# Designing a minibinder against a Flavobacterium IPExxxVDY family protein

The starting design is an 82-residue minibinder that rests its second helix against an IPExxxVDY family protein from Flavobacterium.

Target sequence, possibly a single domain: MAIHKLHINDFISSDYELIAINSNWDDYRLAFFLNKTLDLKLFRDYDIELQTTNGKNLFSHFYFDDYKHDLSWHLISNKSEAAIKKQNNGLFSYLETVGYFLPEIKNADFILKIENTDSHFNCNKTIQEIEKIQGVITLFKIEQTKLKSKNNLIF

Starting binder: MIEKILERLAEIVKEYDDTDDIVEKIFDELEEGGFEVEGARMREEDEGILEFYIKDEDDGYEYYIYVNIKNKKVKAERKKAR

This is the structural model for those sequences.
């Protein structure tokens, strides 16, 4: 029984790193500078669809299969907005219909997921390189063991 | 209009020396000019050429903009219908 559960968890668990990035830049601008700084070729892929409490949400997704280093890179917008403004007799009002890709980290603007990392992958070096990007306000490594929404990372 | 934005981008390329500054200013100018950026890259075979794929939010026309940082020239191509 215990061995079977550990085997299932190992099989479900994938080796990846997560970095939260805060930036006022839009996704295309951030992707451009990530590509330049990290020598990546992130490109706009199909949006990631999740069912949230606000209904169906689409999150922008950039993807790069780095087959030379045997890594996969994903840049994901953490916020999805359905309705931002509602004009009410000449006045604007805002409806809060924001869905989150990772709801535990609502202050993150973007999630950078790096798949197929092993013990030799230097996540701290990657963080140090991203810190050099002028539009990056702050960033931090996300400890995936603390996420309740891990299933959102399977796409 | 696309012609007005091309003039502004040409000014930016002449005014700034640093590539990162140029790219940031181009993004700012496109957004303020009513264009949505739907692609941006630096051409690998020629590091002096920036490519932007944009959509005019007013009329929906789509363009490729090419910015040559080395010779400081800017041009646009309207995307052909498919």
């Amino acid at each position: 029984m215990a061995i079977h559960k550990l085997h299932i968890n190992d099989f479900i668990s994938s080796d990846y790193e997560l970095i939260a990035i805060n930036s006022n830049w839009d996704d295309y601008r951030l992707a451009f500078f990530l590509n330049k700084t990290l020598d990546l070729k992130l490109f706009r892929d199909y949006d990631i669809e999740l069912q949230t409490t606000n209904g169906k949400n689409l999150f922008s997704h950039f993807y790069f299969d780095d087959y030379k280093h045997d890594l996969s890179w994903h840049l994901i917008s953490n916020k999805s907005e359905a309705a931002i403004k509602k004009q009410n007799n000449g006045l604007f009002s805002y409806l809060e219909t924001v869905g989150y890709f990772l709801p535990e980290i609502k202050n993150a603007d973007f999630i950078l997921k790096i798949e197929n990392t092993d013990s030799h992958f230097n996540c701290n070096k990657t963080i140090q390189e991203i810190e050099k990007i002028q539009g990056v306000i702050t960033l931090f490594k996300i400890e995936q063991t603390k996420l309740k929404s891990k299933n959102n990372l399977i796409f | 209009m696309i012609e007005k934005i091309l003039e502004r981008l040409a000014e930016i390329v002449k005014e700034y020396d640093d590539t990162d500054d140029i790219v940031e200013k181009i993004f700012d100018e496109l957004e303020e000019g009513g264009f949505e950026v739907e692609g941006a890259r630096m051409r690998e075979e020629d590091e002096g050429i920036l490519e932007f794929y944009i959509k005019d939010e007013d009329d929906g026309y789509e363009y490729y903009i090419y910015v040559n940082i080395k010779n400081k020239k800017v041009k646009a191509e309207r995307k052909k219908a498919r």

The binder's Val23, Glu24, Phe27 and Leu50 cover an aromatic patch formed by the target's Trp25, Tyr28, Phe32 and Phe33. Binder Asp20 makes a salt bridge with target Lys36, while binder Asp28 and Glu31 pair with target Arg29. On the binder's first strand, Glu38 hydrogen-bonds through its backbone to target Tyr28.

All structures and binding outcomes here are predictions, with no measurements behind them. Each mutant is made from, and compared with, the best design so far, called the incumbent. Replacements are always in the binder.

## 1. Positions 24 and 27

The second helix receives proline in place of Glu24, which lies against target Trp25 and Phe33, and tyrosine in place of Phe27, which contacts target Tyr28, Arg29 and Phe32. In this mutant, the predicted bond with the target is far weaker than in the incumbent. No reliable pose emerges. Proline may disrupt the helix, but the two effects cannot be separated.

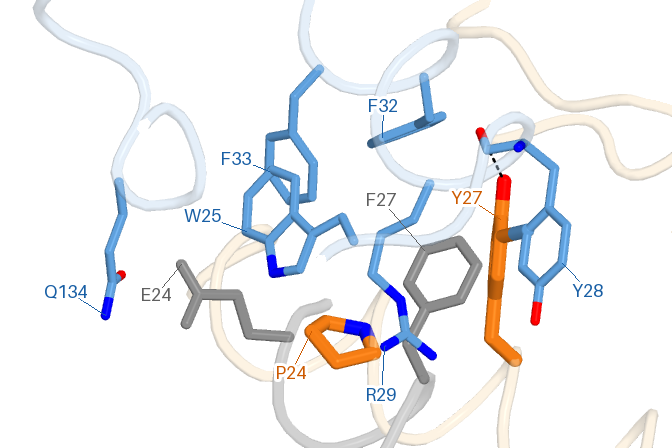
Proline at 24 and tyrosine at 27 near target Trp25, Tyr28, Arg29, Phe32 and Phe33, with old side chains gray, new ones orange and target residues blue. Each close-up shows one of several predicted models, with close polar atoms joined by dashes; the text follows the consensus of the predictions, so the two can differ.

## 2. Positions 28 and 41

This mutant has alanine in place of Asp28, a salt-bridge partner of target Arg29, and glycine in place of Arg41, a strand residue that grazes target Phe32. Introducing the pair decreases predicted affinity. The binder's placement becomes uncertain, and either the lost charge pair or a floppier strand could be responsible.

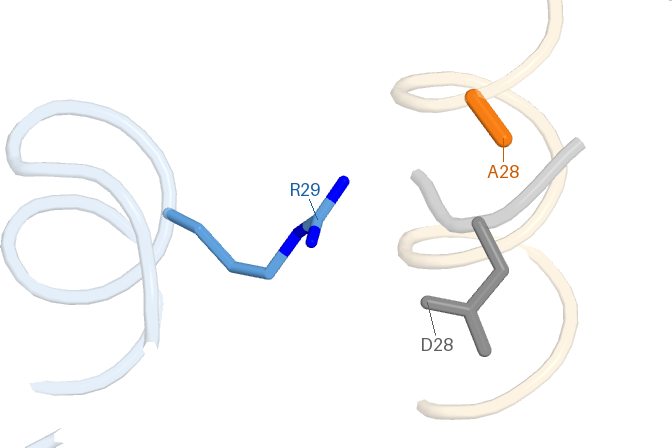
Alanine in place of Asp28, with target Arg29.

## 3. Position 24

Tryptophan goes in place of Glu24, beside target Trp25 and Phe33. Binding-wise, the mutant is predicted to be severely impaired. It finds no dependable pose, so aromatic neighbours evidently do not guarantee a fit for a large ring.

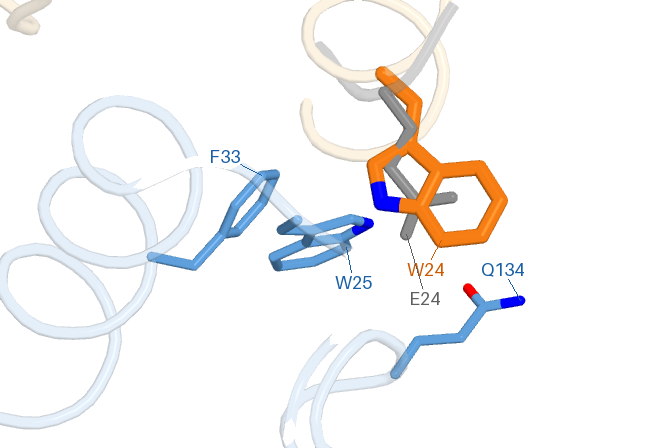
Tryptophan in place of Glu24, with target Trp25, Phe33 and Gln134.

## 4. Position 37

The first strand takes glutamate in place of Val37, which only brushes target Tyr28. The modelled bond with the target is much weaker than the incumbent's. With no trustworthy pose, the cause is unclear, though valine suits strands well and may support the binder's fold.

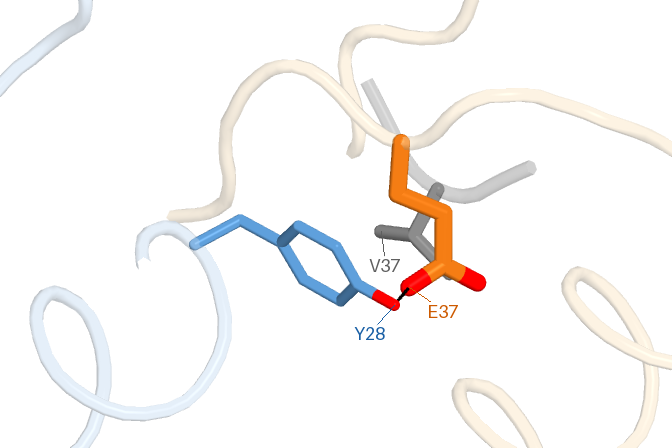
Glutamate in place of Val37, with target Tyr28.

## 5. Position 53

The second strand gets arginine in place of Tyr53, which has no lasting contact with the target. Introducing it greatly increases predicted affinity, and this mutant becomes the incumbent.

Arg53 lies against target Phe43, and the pose shifts. Binder Glu36 gains a salt bridge with target Arg44, binder Glu38 pairs backbone to backbone with that same residue, and binder Glu31 hydrogen-bonds to target Tyr28. The binder gives up its contacts from Val23 to Phe33, Glu24 to Trp25 and Glu38 to Tyr28. Arginine is long and suits aromatic rings, so it probably helps seat the binder's strands against the target loop carrying Phe43.

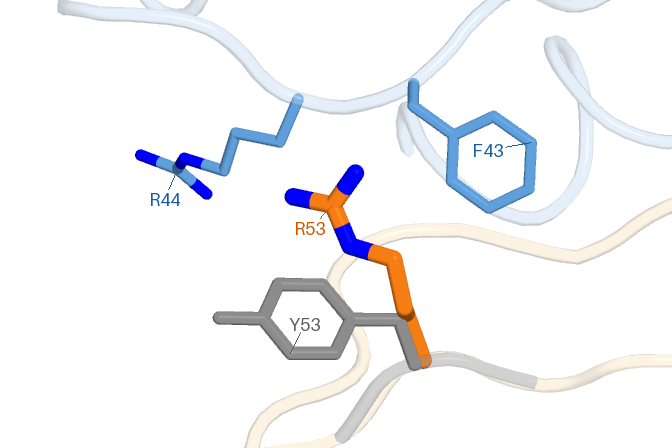
Arginine in place of Tyr53, with target Phe43 and Arg44 and the old binder laid onto the new pose.

## 6. Position 44

Next comes isoleucine in place of Glu44, a first-strand residue salt-bridged to target Lys41. Binding-wise, the prediction is far poorer. No convincing pose remains, perhaps because a hydrocarbon side chain cannot balance the lysine's charge.

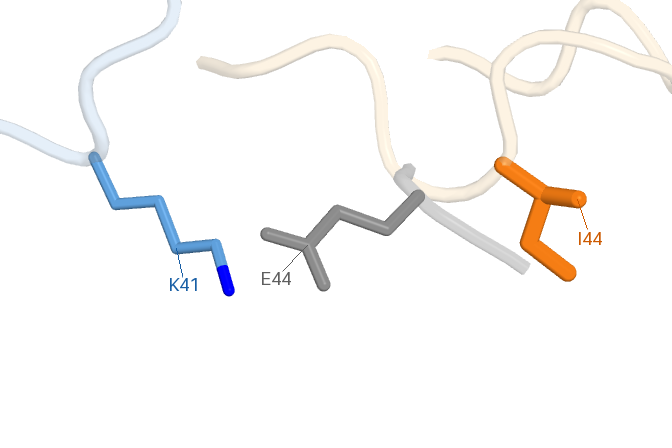
Isoleucine in place of Glu44, laid onto the earlier pose beside target Lys41.

## 7. Position 53

This mutant carries proline in place of Arg53, the residue resting on target Phe43. Its computed bond with the target is far weaker than the incumbent's.

Pro53 makes no stable contact. Binder Asp20 and Val23 gain packing on target Lys36 and Phe33, but the salt bridge and backbone pairing with target Arg44 disappear, as does binder Ala40's hydrogen bond to target Asn35. Proline lacks arginine's reach and probably distorts the strand too.

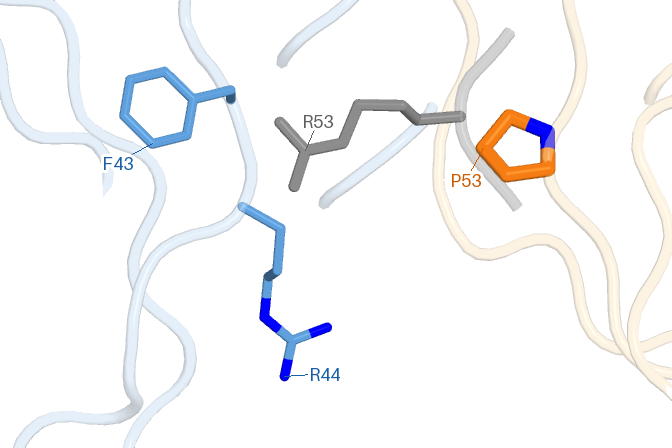
Proline in place of Arg53, with target Phe43 and Arg44.

## 8. Position 41

The first strand takes serine in place of Arg41, which in the current pose presses against target Phe43 and the like-charged Lys41. Introducing serine sharply increases predicted affinity, making this the new incumbent.

Ser41 nestles against target Asn35 and Phe43 and hydrogen-bonds to the backbone of target Leu40. Binder Met42 adds a backbone hydrogen bond to target Lys41. Removing bulk and charge repulsion likely lets the strand settle against the loop.

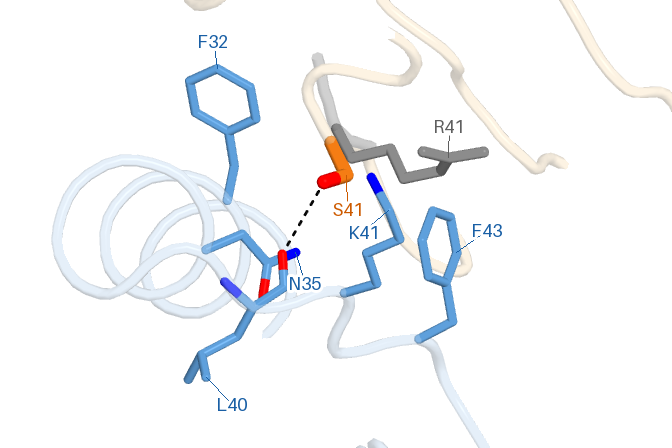
Serine in place of Arg41, with target Phe32, Asn35, Leu40, Lys41 and Phe43.

## 9. Position 40

Tyrosine goes in place of Ala40, a strand residue that touches target Phe32 and hydrogen-bonds through its backbone to target Asn35. Binding-wise, the mutant is expected to be badly impaired. Its pose is unresolved, and the likeliest explanation is a lack of room for the ring.

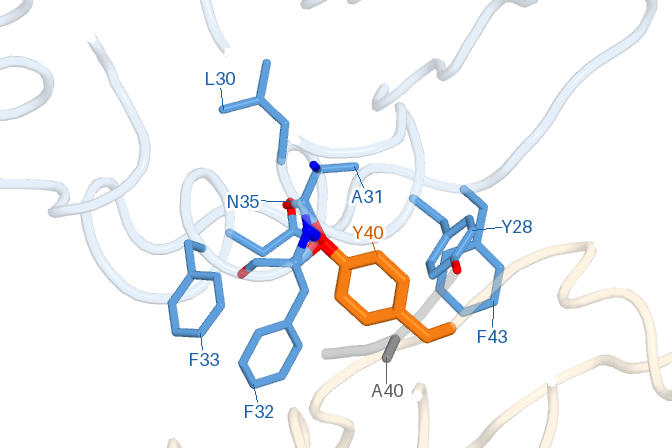
Tyrosine in place of Ala40, with target residues including Tyr28, Phe32, Asn35 and Phe43.

## 10. Position 40

The same site, beside target Phe32 and Asn35, receives glutamine in place of Ala40. The predicted bond is much weaker than in the incumbent, and no reliable pose appears. A flexible polar side chain and a rigid ring both do poorly, which points to size as the limit.

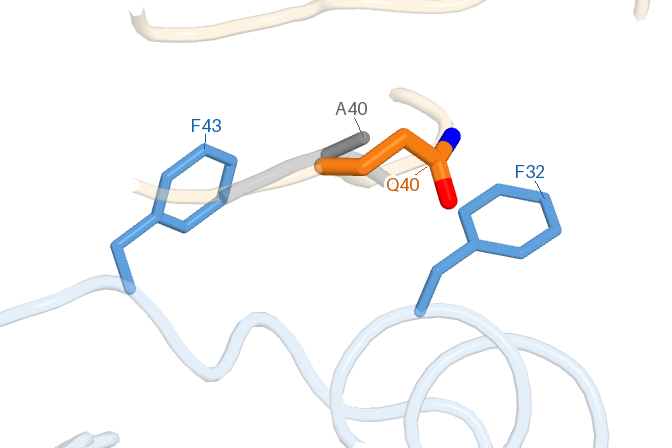
Glutamine in place of Ala40, laid onto the earlier pose beside target Phe32 and Phe43.

## 11. Positions 24 and 36

This mutant combines asparagine in place of Glu24 with isoleucine in place of Glu36. In the incumbent, Glu24 lies on target Phe33 and forms a salt bridge with target Arg29, while Glu36 pairs with target Arg44. Introducing both replacements decreases predicted affinity.

Asn24 stays on Phe33 and hydrogen-bonds to target Arg29 and Gln134, but Ile36 makes no lasting contact. The pose shifts, and binder Phe27 and Val37 stop packing on target Tyr28. Losing the charge pairs plausibly outweighs the new contacts, though neither replacement can be blamed alone.

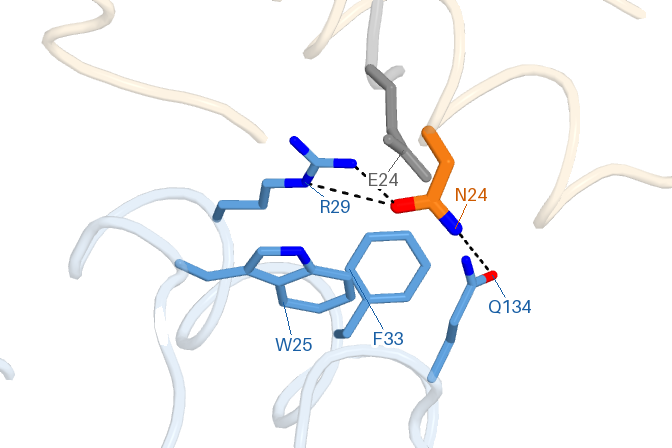
Asparagine in place of Glu24, with target Trp25, Arg29, Phe33 and Gln134.

## 12. Position 24

Here the only replacement is serine in place of Glu24, the partner of target Arg29 and Phe33. Binding-wise, the mutant is computed to be far worse.

Ser24 offers just a backbone hydrogen bond to Arg29. The binder moves, losing its salt bridge and backbone pairing with target Arg44. Glutamate's combination of reach and charge seems to hold the helix in position.

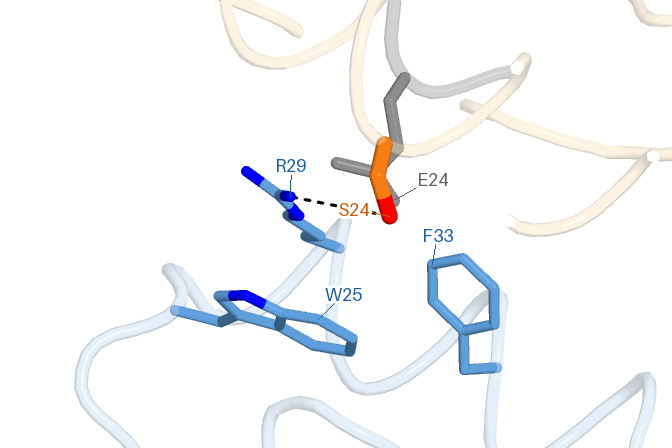
Serine in place of Glu24, with target Trp25, Arg29 and Phe33.

## 13. Position 27

The helix takes tryptophan in place of Phe27, which sits among target Tyr28, Arg29 and Phe32. The modelled bond with the target is far weaker than the incumbent's.

Trp27 keeps those neighbours, but the pose changes. Binder Glu24 and Glu36 lose their salt bridges, and binder Glu31 trades its hydrogen bond to target Tyr28 for a salt bridge with Arg29. The larger ring probably pushes the binder out of register.

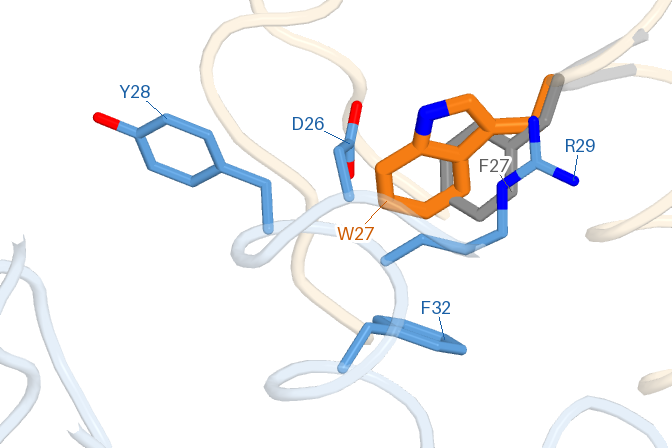
Tryptophan in place of Phe27, with target Asp26, Tyr28, Arg29 and Phe32 and the old binder laid onto the new pose.

## 14. Position 45

A binder loop gets aspartate in place of Glu45, which has no persistent target contact. Introducing it leaves predicted affinity about the same, and the incumbent stays. Asp45 also stays clear of the target, as fits a mild change outside the interface. Binder Arg53 loses a hydrogen bond to the backbone of target Arg44 at no evident cost.

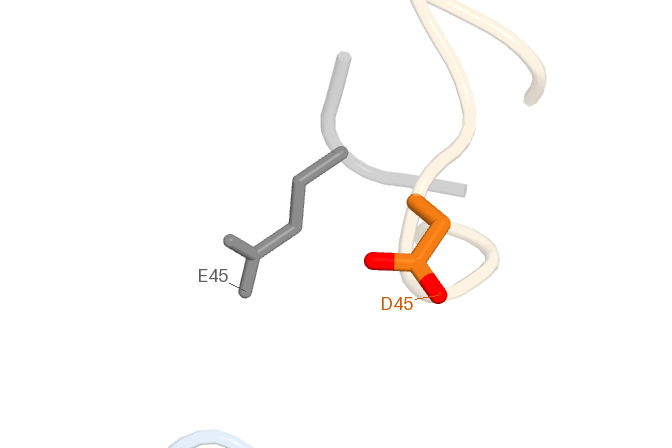
Aspartate in place of Glu45, with the old binder laid onto the new pose and no target residue close enough to draw.

## 15. Position 27

Aspartate goes in place of Phe27, amid target Tyr28, Arg29 and Phe32. Binding-wise, the predicted result is a large impairment, with no credible pose. Despite the nearby arginine, a short acid apparently cannot substitute for a ring on this aromatic surface.

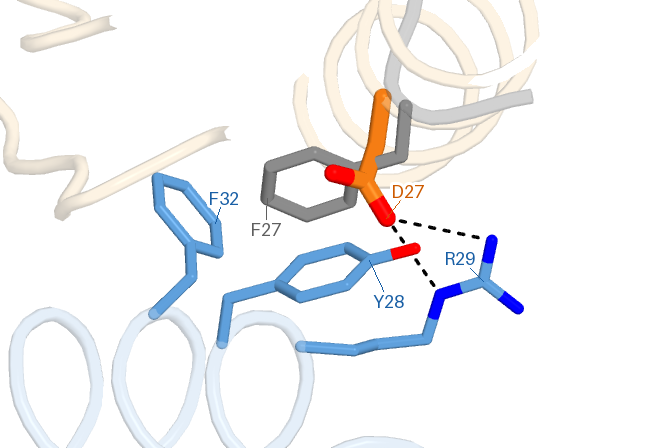
Aspartate in place of Phe27, with target Tyr28, Arg29 and Phe32.

## 16. Position 27

This mutant presents glutamine in place of Phe27 to the same target residues. Its expected bond is much weaker than the incumbent's, and its placement is uncertain. Glutamine is neutral, so the site seems to need phenylalanine's size and nonpolar face, beyond simply avoiding charge.

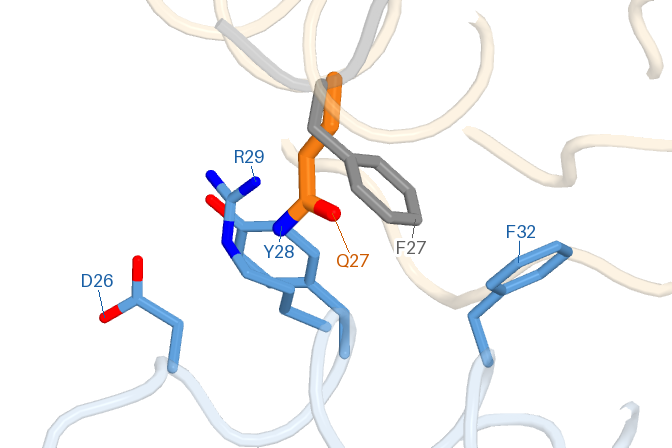
Glutamine in place of Phe27, laid onto the earlier pose beside target Asp26, Tyr28, Arg29 and Phe32.

## 17. Positions 38 and 43

The first strand receives leucine in place of both Glu38 and Arg43. Glu38 lies against target Arg44 and pairs with its backbone, while Arg43 only skims target Lys41. Introducing the two leucines increases predicted affinity, and the mutant becomes the incumbent.

Both leucines keep their predecessors' contacts, and binder Arg53 loses its hydrogen bond to the backbone of target Arg44. The contacts do not explain the gain. Better nonpolar packing or less positive charge near Lys41 could contribute, but neither replacement is tested alone.

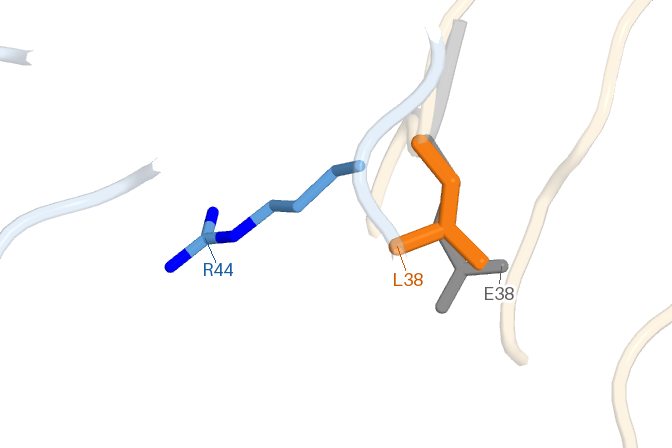
Leucine in place of Glu38, with target Arg44.

## 18. Position 38

Methionine goes in place of Leu38, which packs and pairs backbones with target Arg44. Binding-wise, the mutant is predicted to be essentially unchanged, so leucine stays.

Met38 preserves both interactions, while binder Glu31 stops packing on target Tyr28 and sits near the like-charged target Asp26. The position probably tolerates variety because its hydrogen bonding uses the backbone.

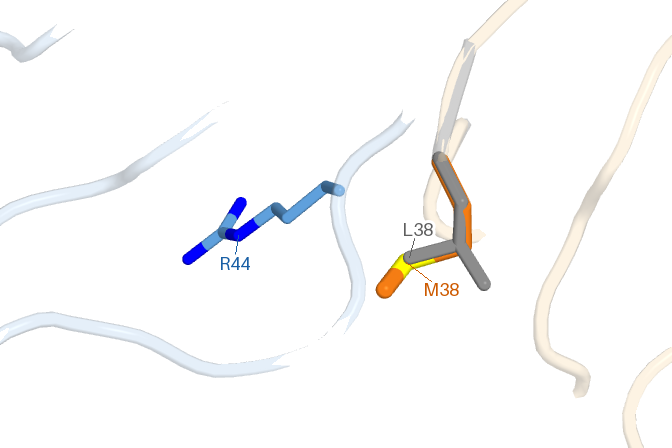
Methionine in place of Leu38, with target Arg44.

## The resulting design

The best design is mutant 17, which carries Leu38, Ser41, Leu43 and Arg53. It is predicted to bind far better than the starting design, with a confidently modelled interface.

Final binder: MIEKILERLAEIVKEYDDTDDIVEKIFDELEEGGFEVLGASMLEEDEGILEFRIKDEDDGYEYYIYVNIKNKKVKAERKKAR

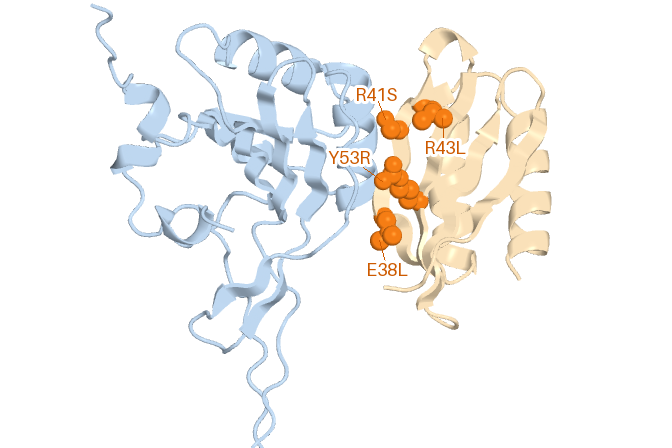
The whole final complex, with the target pale blue, the binder pale orange and side chains that differ from the start as orange spheres.

## What this target wants

On the binder's helix, the predictions favor phenylalanine at 27 against target Tyr28, Arg29 and Phe32, with Val23 and strand residue Leu50 also covering Phe32. Acids surround this core: binder Glu24 and Asp28 meet target Arg29, Asp20 meets target Lys36, and Glu31 hydrogen-bonds to target Tyr28.

Along the strands, they favor a close fit to the target loop from Leu40 to Arg44. That means alanine at binder position 40, a small polar serine at 41, leucine or methionine at 38, and arginine at 53 reaching target Phe43. Binder Glu36 pairs with target Arg44, and Val37 and Glu44 are worth keeping.

The predictions argue against proline in the interface helix or strands, larger or polar substitutes for Phe27, extra bulk at 40, a long positive side chain at 41, and giving up glutamate at 24.